An acidic protein surface poses a problem of balance: a binder must satisfy charged groups that water already solvates well, while covering the nonpolar side chains among them. The target here, a bacterial DUF177 domain-containing protein, offered such a surface across a helix and nearby strands and loops. The binder was a 65-residue helical miniprotein. All structures and binding outcomes below were computed predictions, not measurements.

Target sequence: MRIVLRKVTKTPLDFEVVSNEIAFKGYLEYHSAKLILLKAKISGTLEKSCDICAEDFDLMVNEDIEFFINDGIFEDDDSTLLDVVESLDGNVDIEELLRSEIELIKSDYHSCNNCRALVASAAQAK

Starting binder sequence: WNKKFFKFLKMLKFLKILLKNLKKFSPSQRSRIEKLSKNISSYAKGGVSMRDLRFLAQLYVRVQQ

Predicted structure:
């Protein structure tokens, strides 16, 4: 799903995409200058290797995200309160954003229920 | 396992690919990529911010398409 940034107004433009048991649902709205606000939720499950035992498991995902999309080159001066994504072609690809956010979720430390249970049992037994 | 360590490894993965593809990015994007690359030892100790990691991840997925 590609959205033309210059057509986004202060009236929220809703979007929803579903991919591989992950739902990405939220809205875009014009903020100021060339900035478009994206506010959304990512929810569902994704397959991940456990960081303790390396076995695949289904990671439950429920993340709220919020950032700006700038229509054109944006000079980041660290005064901006939200992250800024540049769009150089006047569009935003919602599915591309979802892939990026999934990479970020996967970058955190995650362990499966079995390993969590074993660690918890070991701590209590001592 | 240290959460900072896993984020640091992901940052290195992104930077490796992005540095090979600098021509595809704007001058401001290139400058930020290079700044992050020059300060690698600082991020190994202090951790990687989500703002920087999100920036790298978004460019990474574009190159991998």
């Amino acid at each position: 799903m590609r959205i033309v940034l210059r057509k986004v107004t202060k009236t929220p433009l809703d979007f929803e995409v579903v991919s591989n048991e992950i739902a990405f649902k939220g809205y875009l709205e014009y903020h100021s200058a060339k900035l478009i606000l994206l506010k959304a939720k990512i929810s569902g499950t994704l397959e991940k290797s456990c960081d303790i035992c390396a076995e695949d498991f289904d990671l439950m995902v429920n993340e709220d995200i919020e950032f700006f999309i700038n229509d054109g080159i944006f000079e980041d001066d660290d005064s901006t309160l939200l992250d800024v994504v540049e769009s150089l072609d006047g569009n935003v690809d919602i599915e591309e954003l979802l892939r990026s956010e999934i990479e970020l979720i996967k970058s955190d430390y995650h362990s499966c229920n079995n390993c969590r249970a074993l660690v918890a049992s070991a701590a209590q037994a001592k | 396992w240290n959460k900072k360590f896993f984020k640091f490894l992901k940052m290195l993965k992104f930077l490796k690919i992005l540095l090979k593809n600098l021509k595809k990015f704007s001058p401001s994007q290139r400058s930020r990529i290079e700044k992050l690359s020059k300060n690698i030892s600082s991020y190994a100790k202090g951790g990687v911010s989500m703002r920087d990691l999100r920036f790298l991840a978004q460019l990474y997925v574009r190159v991998q398409q």

Each candidate was made from, and compared with, the best binder so far, called the working design. Substitutions always refer to the binder.

## Candidate 1: N2K, K10R and S28V

Asn2 had no stable contact, Lys10 in the first helix lay against target Ser107, and Ser28 in the second grazed target Ile73, Phe74 and Glu86. Predicted affinity stayed about level, and the substitutions were not kept. Lys2 replaced binder Trp1 against target Tyr109, and Val28 met Ile73. Arg10 hydrogen-bonded to the backbone of target Lys106 but approached the like charge of Lys48, so gains and losses may have cancelled.

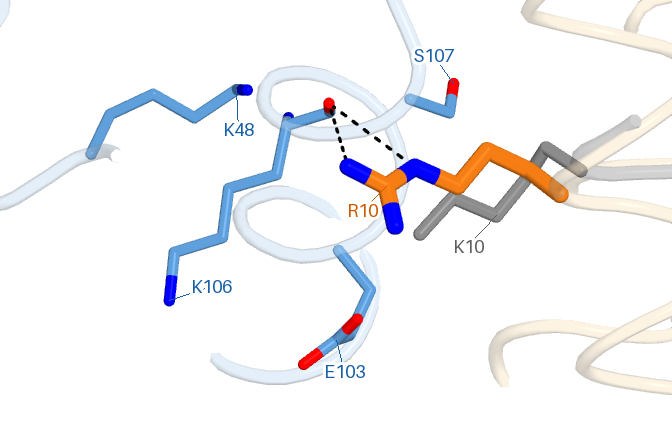
K10R near target Lys48, Lys106 and Ser107, with the old side chain gray, the new one orange and target residues blue. Here and below, any dashes link polar atoms that lie close in one sampled model; the discussion ignores those that don't recur across predictions.

## Candidate 2: R54L and R62V

In the third helix, Arg54 formed salt bridges with target Asp83 and Glu101 and lay against Phe67 and Leu104. Arg62 paired with target Glu96. The variant was predicted to bind far less strongly and was discarded. No reliable complex emerged, plausibly because neither nonpolar replacement could pair with a carboxylate.

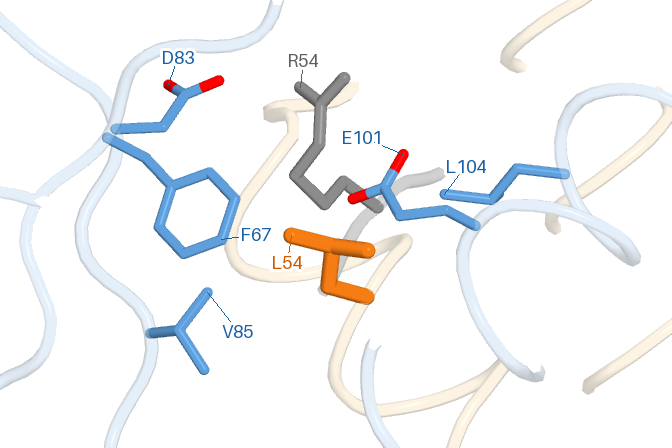
R54L among target Phe67, Asp83, Glu101 and Leu104.

## Candidate 3: W1L, K10N and Q58L

Trp1 rested on target Tyr109 and Lys10 on Ser107, while Gln58 touched target Val85 and made a backbone hydrogen bond to Ser100. Modelling suggested better binding, and this became the working design. Leu1 still met Tyr109, and Asn10 hydrogen-bonded to both the side chain and backbone of Ser107. Leu58 kept the backbone bond while settling against target Glu96, Leu97 and Ser100. Closer polar pairing and added nonpolar contact may both have helped.

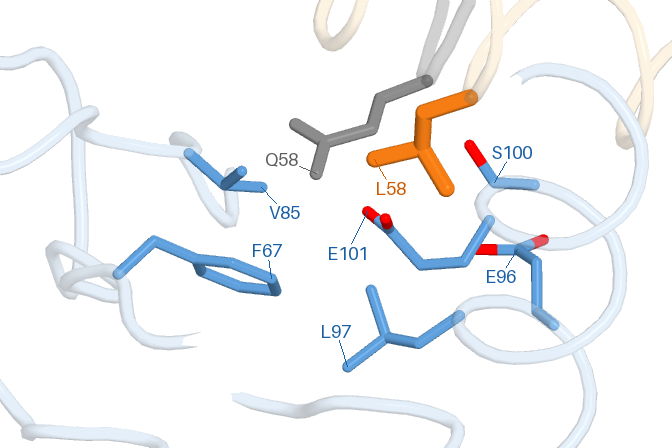
Q58L beside target Val85, Glu96, Leu97 and Ser100.

## Candidate 4: R54E, A57S and L58V

Arg54 bridged target Asp83 and Glu101, Ala57 faced target Leu104, and Leu58 covered Glu96, Leu97 and Ser100. With these substitutions, binding was expected to be far poorer, and they were dropped. The complex could not be modelled with confidence. A glutamate between two carboxylates would probably be repelled, although the other changes may have contributed.

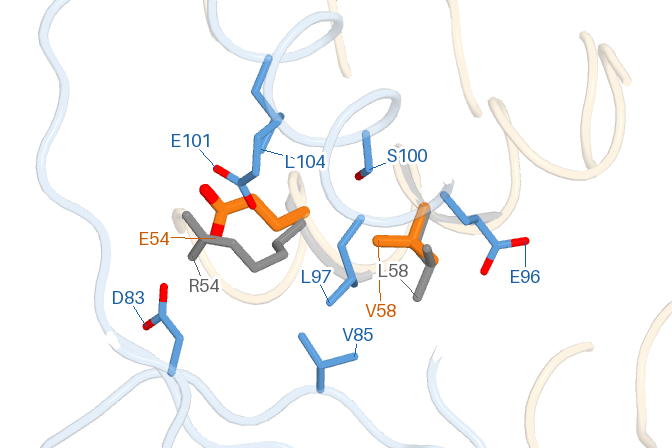
R54E and L58V, laid onto the earlier pose, near target Asp83, Leu97, Ser100 and Glu101.

## Candidate 5: F6Y, A57D and R62F

Phe6 lay against target Tyr109, Ala57 against Leu104, and Arg62 paired with target Glu96. Predicted affinity fell steeply, so the working design stood. No dependable binding mode was found. Placing a charge against leucine and removing a salt bridge were both plausible causes.

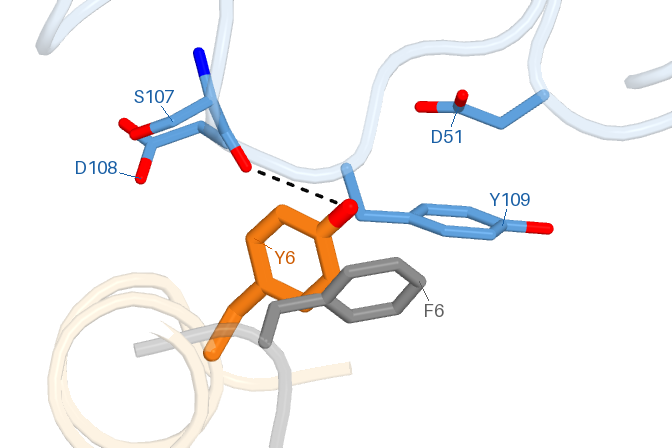
F6Y near target Asp51 and Tyr109.

## Candidate 6: K3S and K7F

Neither lysine, both in the first helix, made a lasting target contact. The variant appeared in the model to bind far more strongly, and it became the working design. Ser3 hydrogen-bonded to target Asp108, and Phe7 lay across Ser107 and Asp108. Binder Phe6 also reached target Asp51, and binder Met50 and Leu53 closed on Leu104, although Asn10 lost its bond to the Ser107 side chain. The pair seemed to seat both flanking binder helices more closely.

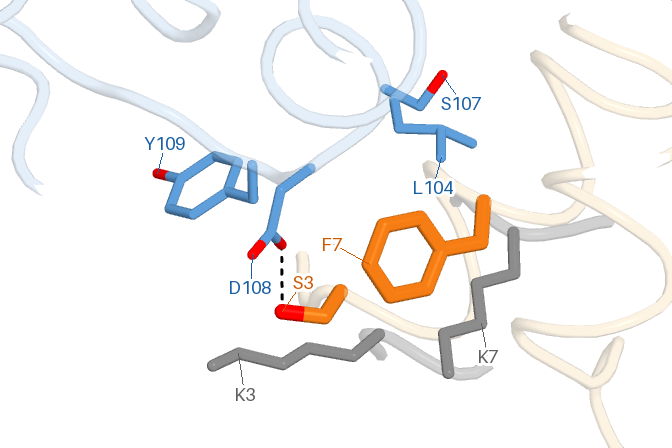
K7F and K3S beside target Ser107, Asp108 and Tyr109.

## Candidate 7: L1N, Q29K and L53A

Leu1, Gln29 and Leu53 touched target Tyr109, Leu88 and Leu104, respectively. The calculation suggested much poorer binding, and none of the substitutions was retained. The binder's placement became uncertain. Each change made a residue smaller or more polar against a largely nonpolar partner, which may explain the loss.

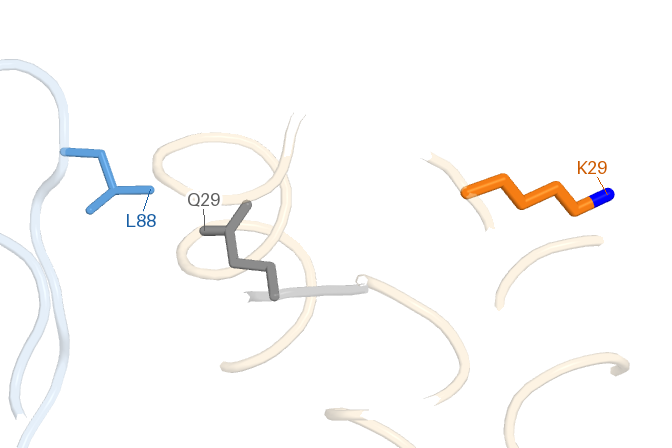
Q29K, laid onto the earlier pose, beside target Leu88.

## Candidate 8: S26T and A57I

Ser26, in a loop, brushed target Leu88, and Ala57 sat against Leu104. Binding was predicted to be poorer, and the pair was set aside. Thr26 made no persistent contact, while Ile57 touched target Ser100, Glu103 and Leu104. However, binder Lys13 lost its salt bridge to Glu103, and Arg54 left target Phe67. The bulkier isoleucine may have pushed its neighbours out of place.

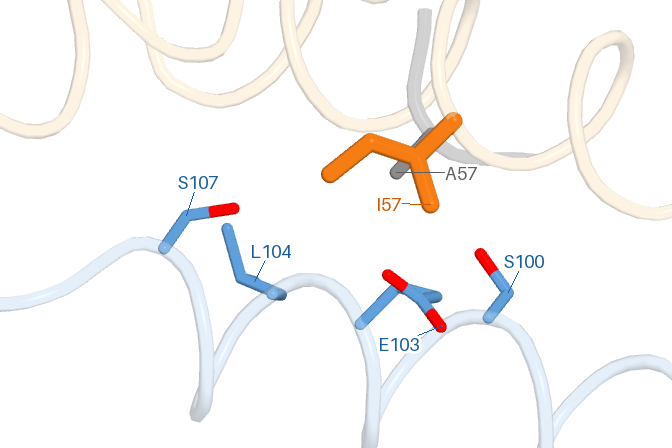
A57I against target Ser100, Glu103 and Leu104.

## Candidate 9: N10R

Asn10 rested on target Ser107 and hydrogen-bonded to its backbone. Predicted affinity dropped sharply, and asparagine was retained. Arg10 bonded instead to the backbone of target Leu104 and reached Asp108, while binder Ser3, Phe7 and Leu53 each lost a contact. Arginine had been tolerated in candidate 1, so its length probably conflicted with the closer fit established since.

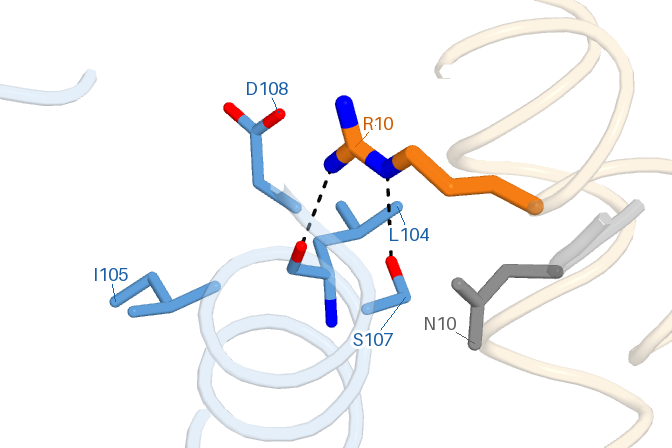
N10R near target Leu104, Ser107 and Asp108.

## Candidate 10: F7S

Phe7 covered target Ser107 and Asp108. The serine variant was predicted to bind much less strongly and was not kept. Ser7 found no steady partner, binder Ser3 lost its hydrogen bond, and Met50 and Leu53 left target Leu104. This single change indicated that the ring supported contacts well beyond its own.

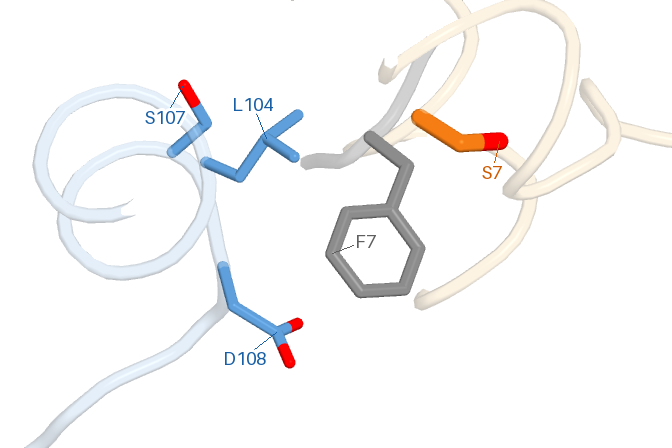
F7S near target Leu104, Ser107 and Asp108.

## Candidate 11: S3K, F14R and L58T

Ser3 bonded to target Asp108, Phe14 skimmed Glu103 and Ser107, and Leu58 lay on target Glu96 and Ser100. Modelling pointed to far poorer binding, leaving the working design unchanged. No convincing complex formed. Losing the serine's bond or either nonpolar side chain could have been responsible.

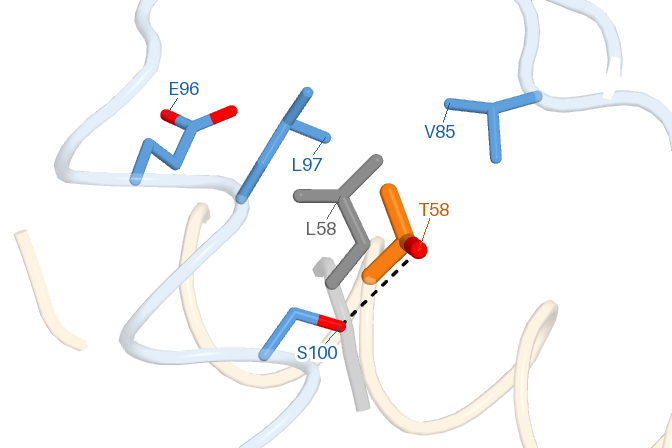
L58T near target Glu96, Leu97 and Ser100.

## Candidate 12: R54K

Arg54 paired with target Asp83 and Glu101 amid Phe67, Val85 and Leu104. With lysine there, binding was expected to be far weaker, and arginine stayed. Although the charge was conserved, the model could not place the binder reliably. Arginine's longer reach and flat guanidinium group, which can engage two carboxylates, were probably needed.

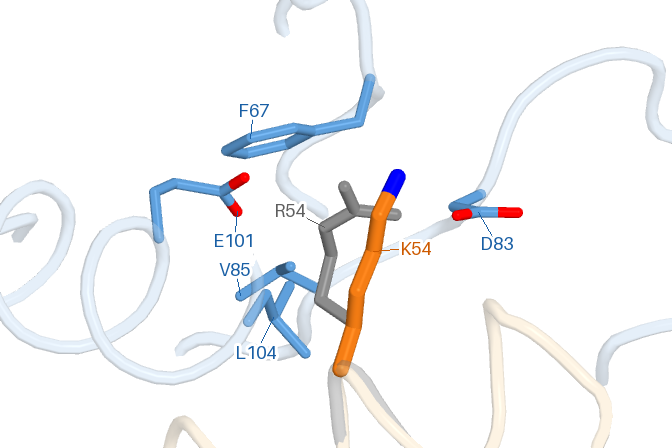
R54K, laid onto the earlier pose, among target Phe67, Asp83, Glu101 and Leu104.

## Candidate 13: L1M and N10E

Leu1 touched target Tyr109, and Asn10 bonded to the backbone of Ser107. Computed affinity fell greatly, and both substitutions were dropped. No trustworthy pose remained. Glutamate cannot donate a hydrogen bond as asparagine does and would approach target Glu103, making it the likelier cause, though it was not tested alone.

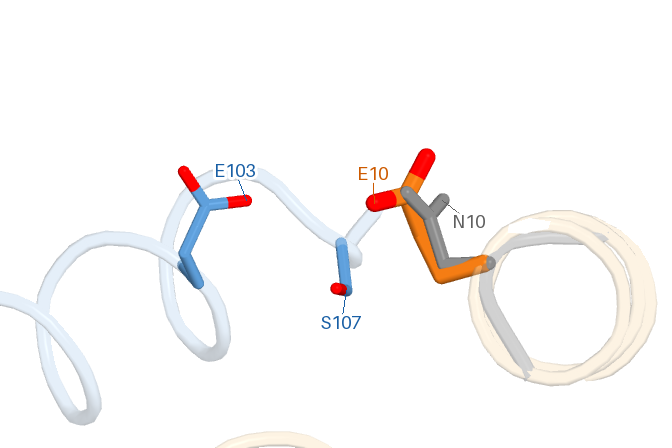
N10E, laid onto the earlier pose, near target Glu103 and Ser107.

## Candidate 14: R51N

Arg51, in the third helix, formed salt bridges with target Asp76 and Asp83 and bonded to the backbones of Thr80 and Leu82. The variant was predicted to bind more strongly and became the working design. Asn51 lay against Asp83, bonded to it through backbone, and hydrogen-bonded to the backbone of target Val84. A short amide at the strand edge may have cost less to immobilize than a long arginine reaching into a loop.

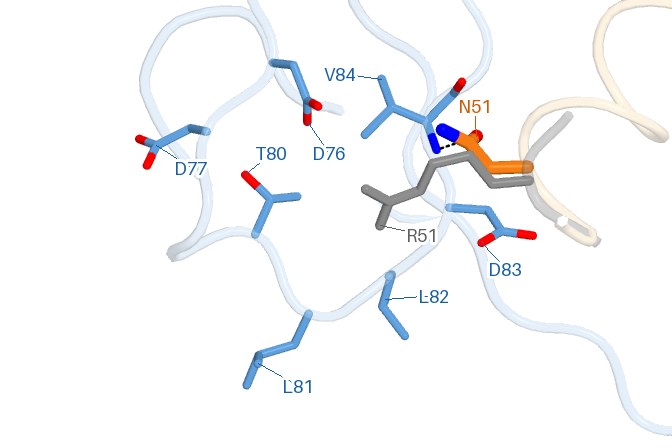
R51N near target Asp76, Asp83 and Val84.

## Candidate 15: N10K

Asn10 still held the backbone of target Ser107. The calculation suggested far poorer binding, so lysine was not adopted. Lys10 gained a salt bridge to target Asp108 and a bond to the Leu104 backbone, but binder Ser3 lost Asp108, Leu1 left target Tyr109, and Phe6 left Asp51. Like arginine, the long side chain apparently dislodged the start of the first helix.

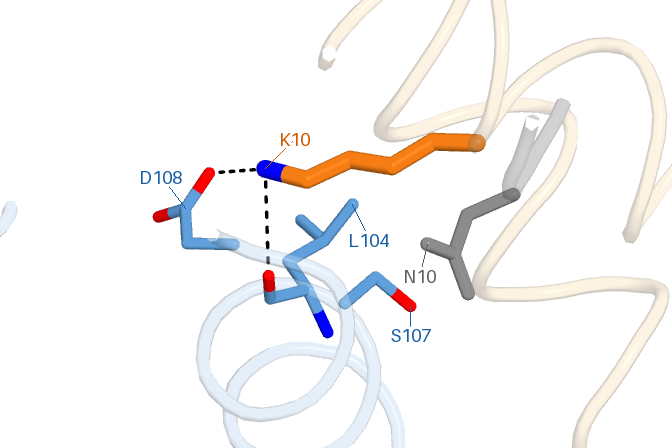
N10K near target Leu104, Ser107 and Asp108.

## Candidate 16: L1W, F7R and L58Q

Leu1 met target Tyr109, Phe7 covered Ser107 and Asp108, and Leu58 lay on target Glu96 and Ser100. With these changes, predicted binding was far poorer, and they were discarded. Trp1 kept Tyr109, but Arg7 and Gln58 only grazed the target, and binder Ser3 lost its bond. Removing the ring at position 7 probably contributed, as in candidate 10.

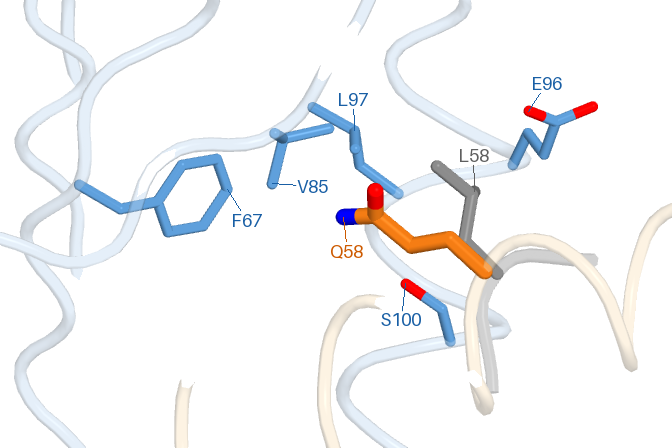
L58Q near target Val85, Leu97 and Ser100.

## What the target wanted

The best design was candidate 14, which carried W1L, K3S, K7F, K10N, R51N and Q58L and was predicted to bind far better than the starting binder.

Final binder sequence: LNSKFFFFLNMLKFLKILLKNLKKFSPSQRSRIEKLSKNISSYAKGGVSMNDLRFLALLYVRVQQ

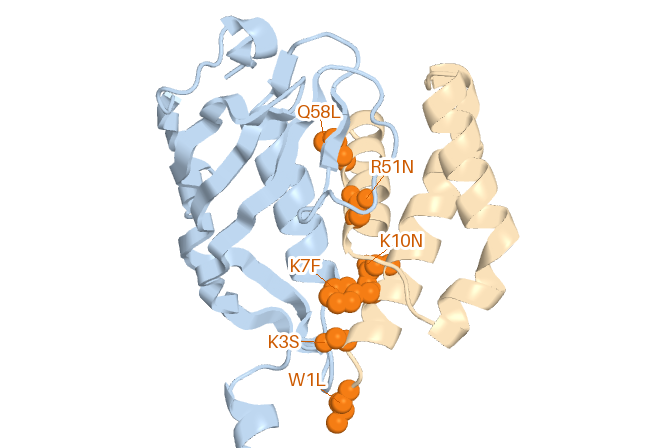
The final complex, with the target pale blue, the binder pale orange and substituted side chains as orange spheres.

Single substitutions gave the firmest guidance. The predictions favored arginine at binder position 54, between target Asp83 and Glu101, and phenylalanine at 7, over target Ser107 and Asp108. They preferred short amides at 10 and 51, where these could bond to the target backbone.

Evidence from combined substitutions was less certain. It favored serine at 3 for target Asp108, leucine at 58 against the target helix, and Leu53 and a small Ala57 around target Leu104. Nonpolar binder residues at 1 and 6 covered target Tyr109, while binder Lys13 and Arg62 paired with Glu103 and Glu96.

The predictions argued against long basic residues at 10 once the first helix was seated, against trimming position 7 or replacing Arg54 and, more tentatively, against bulk at 57 or acids at 10, 54 and 57. Even on this acidic surface, positive charge appeared useful only where its shape also fitted.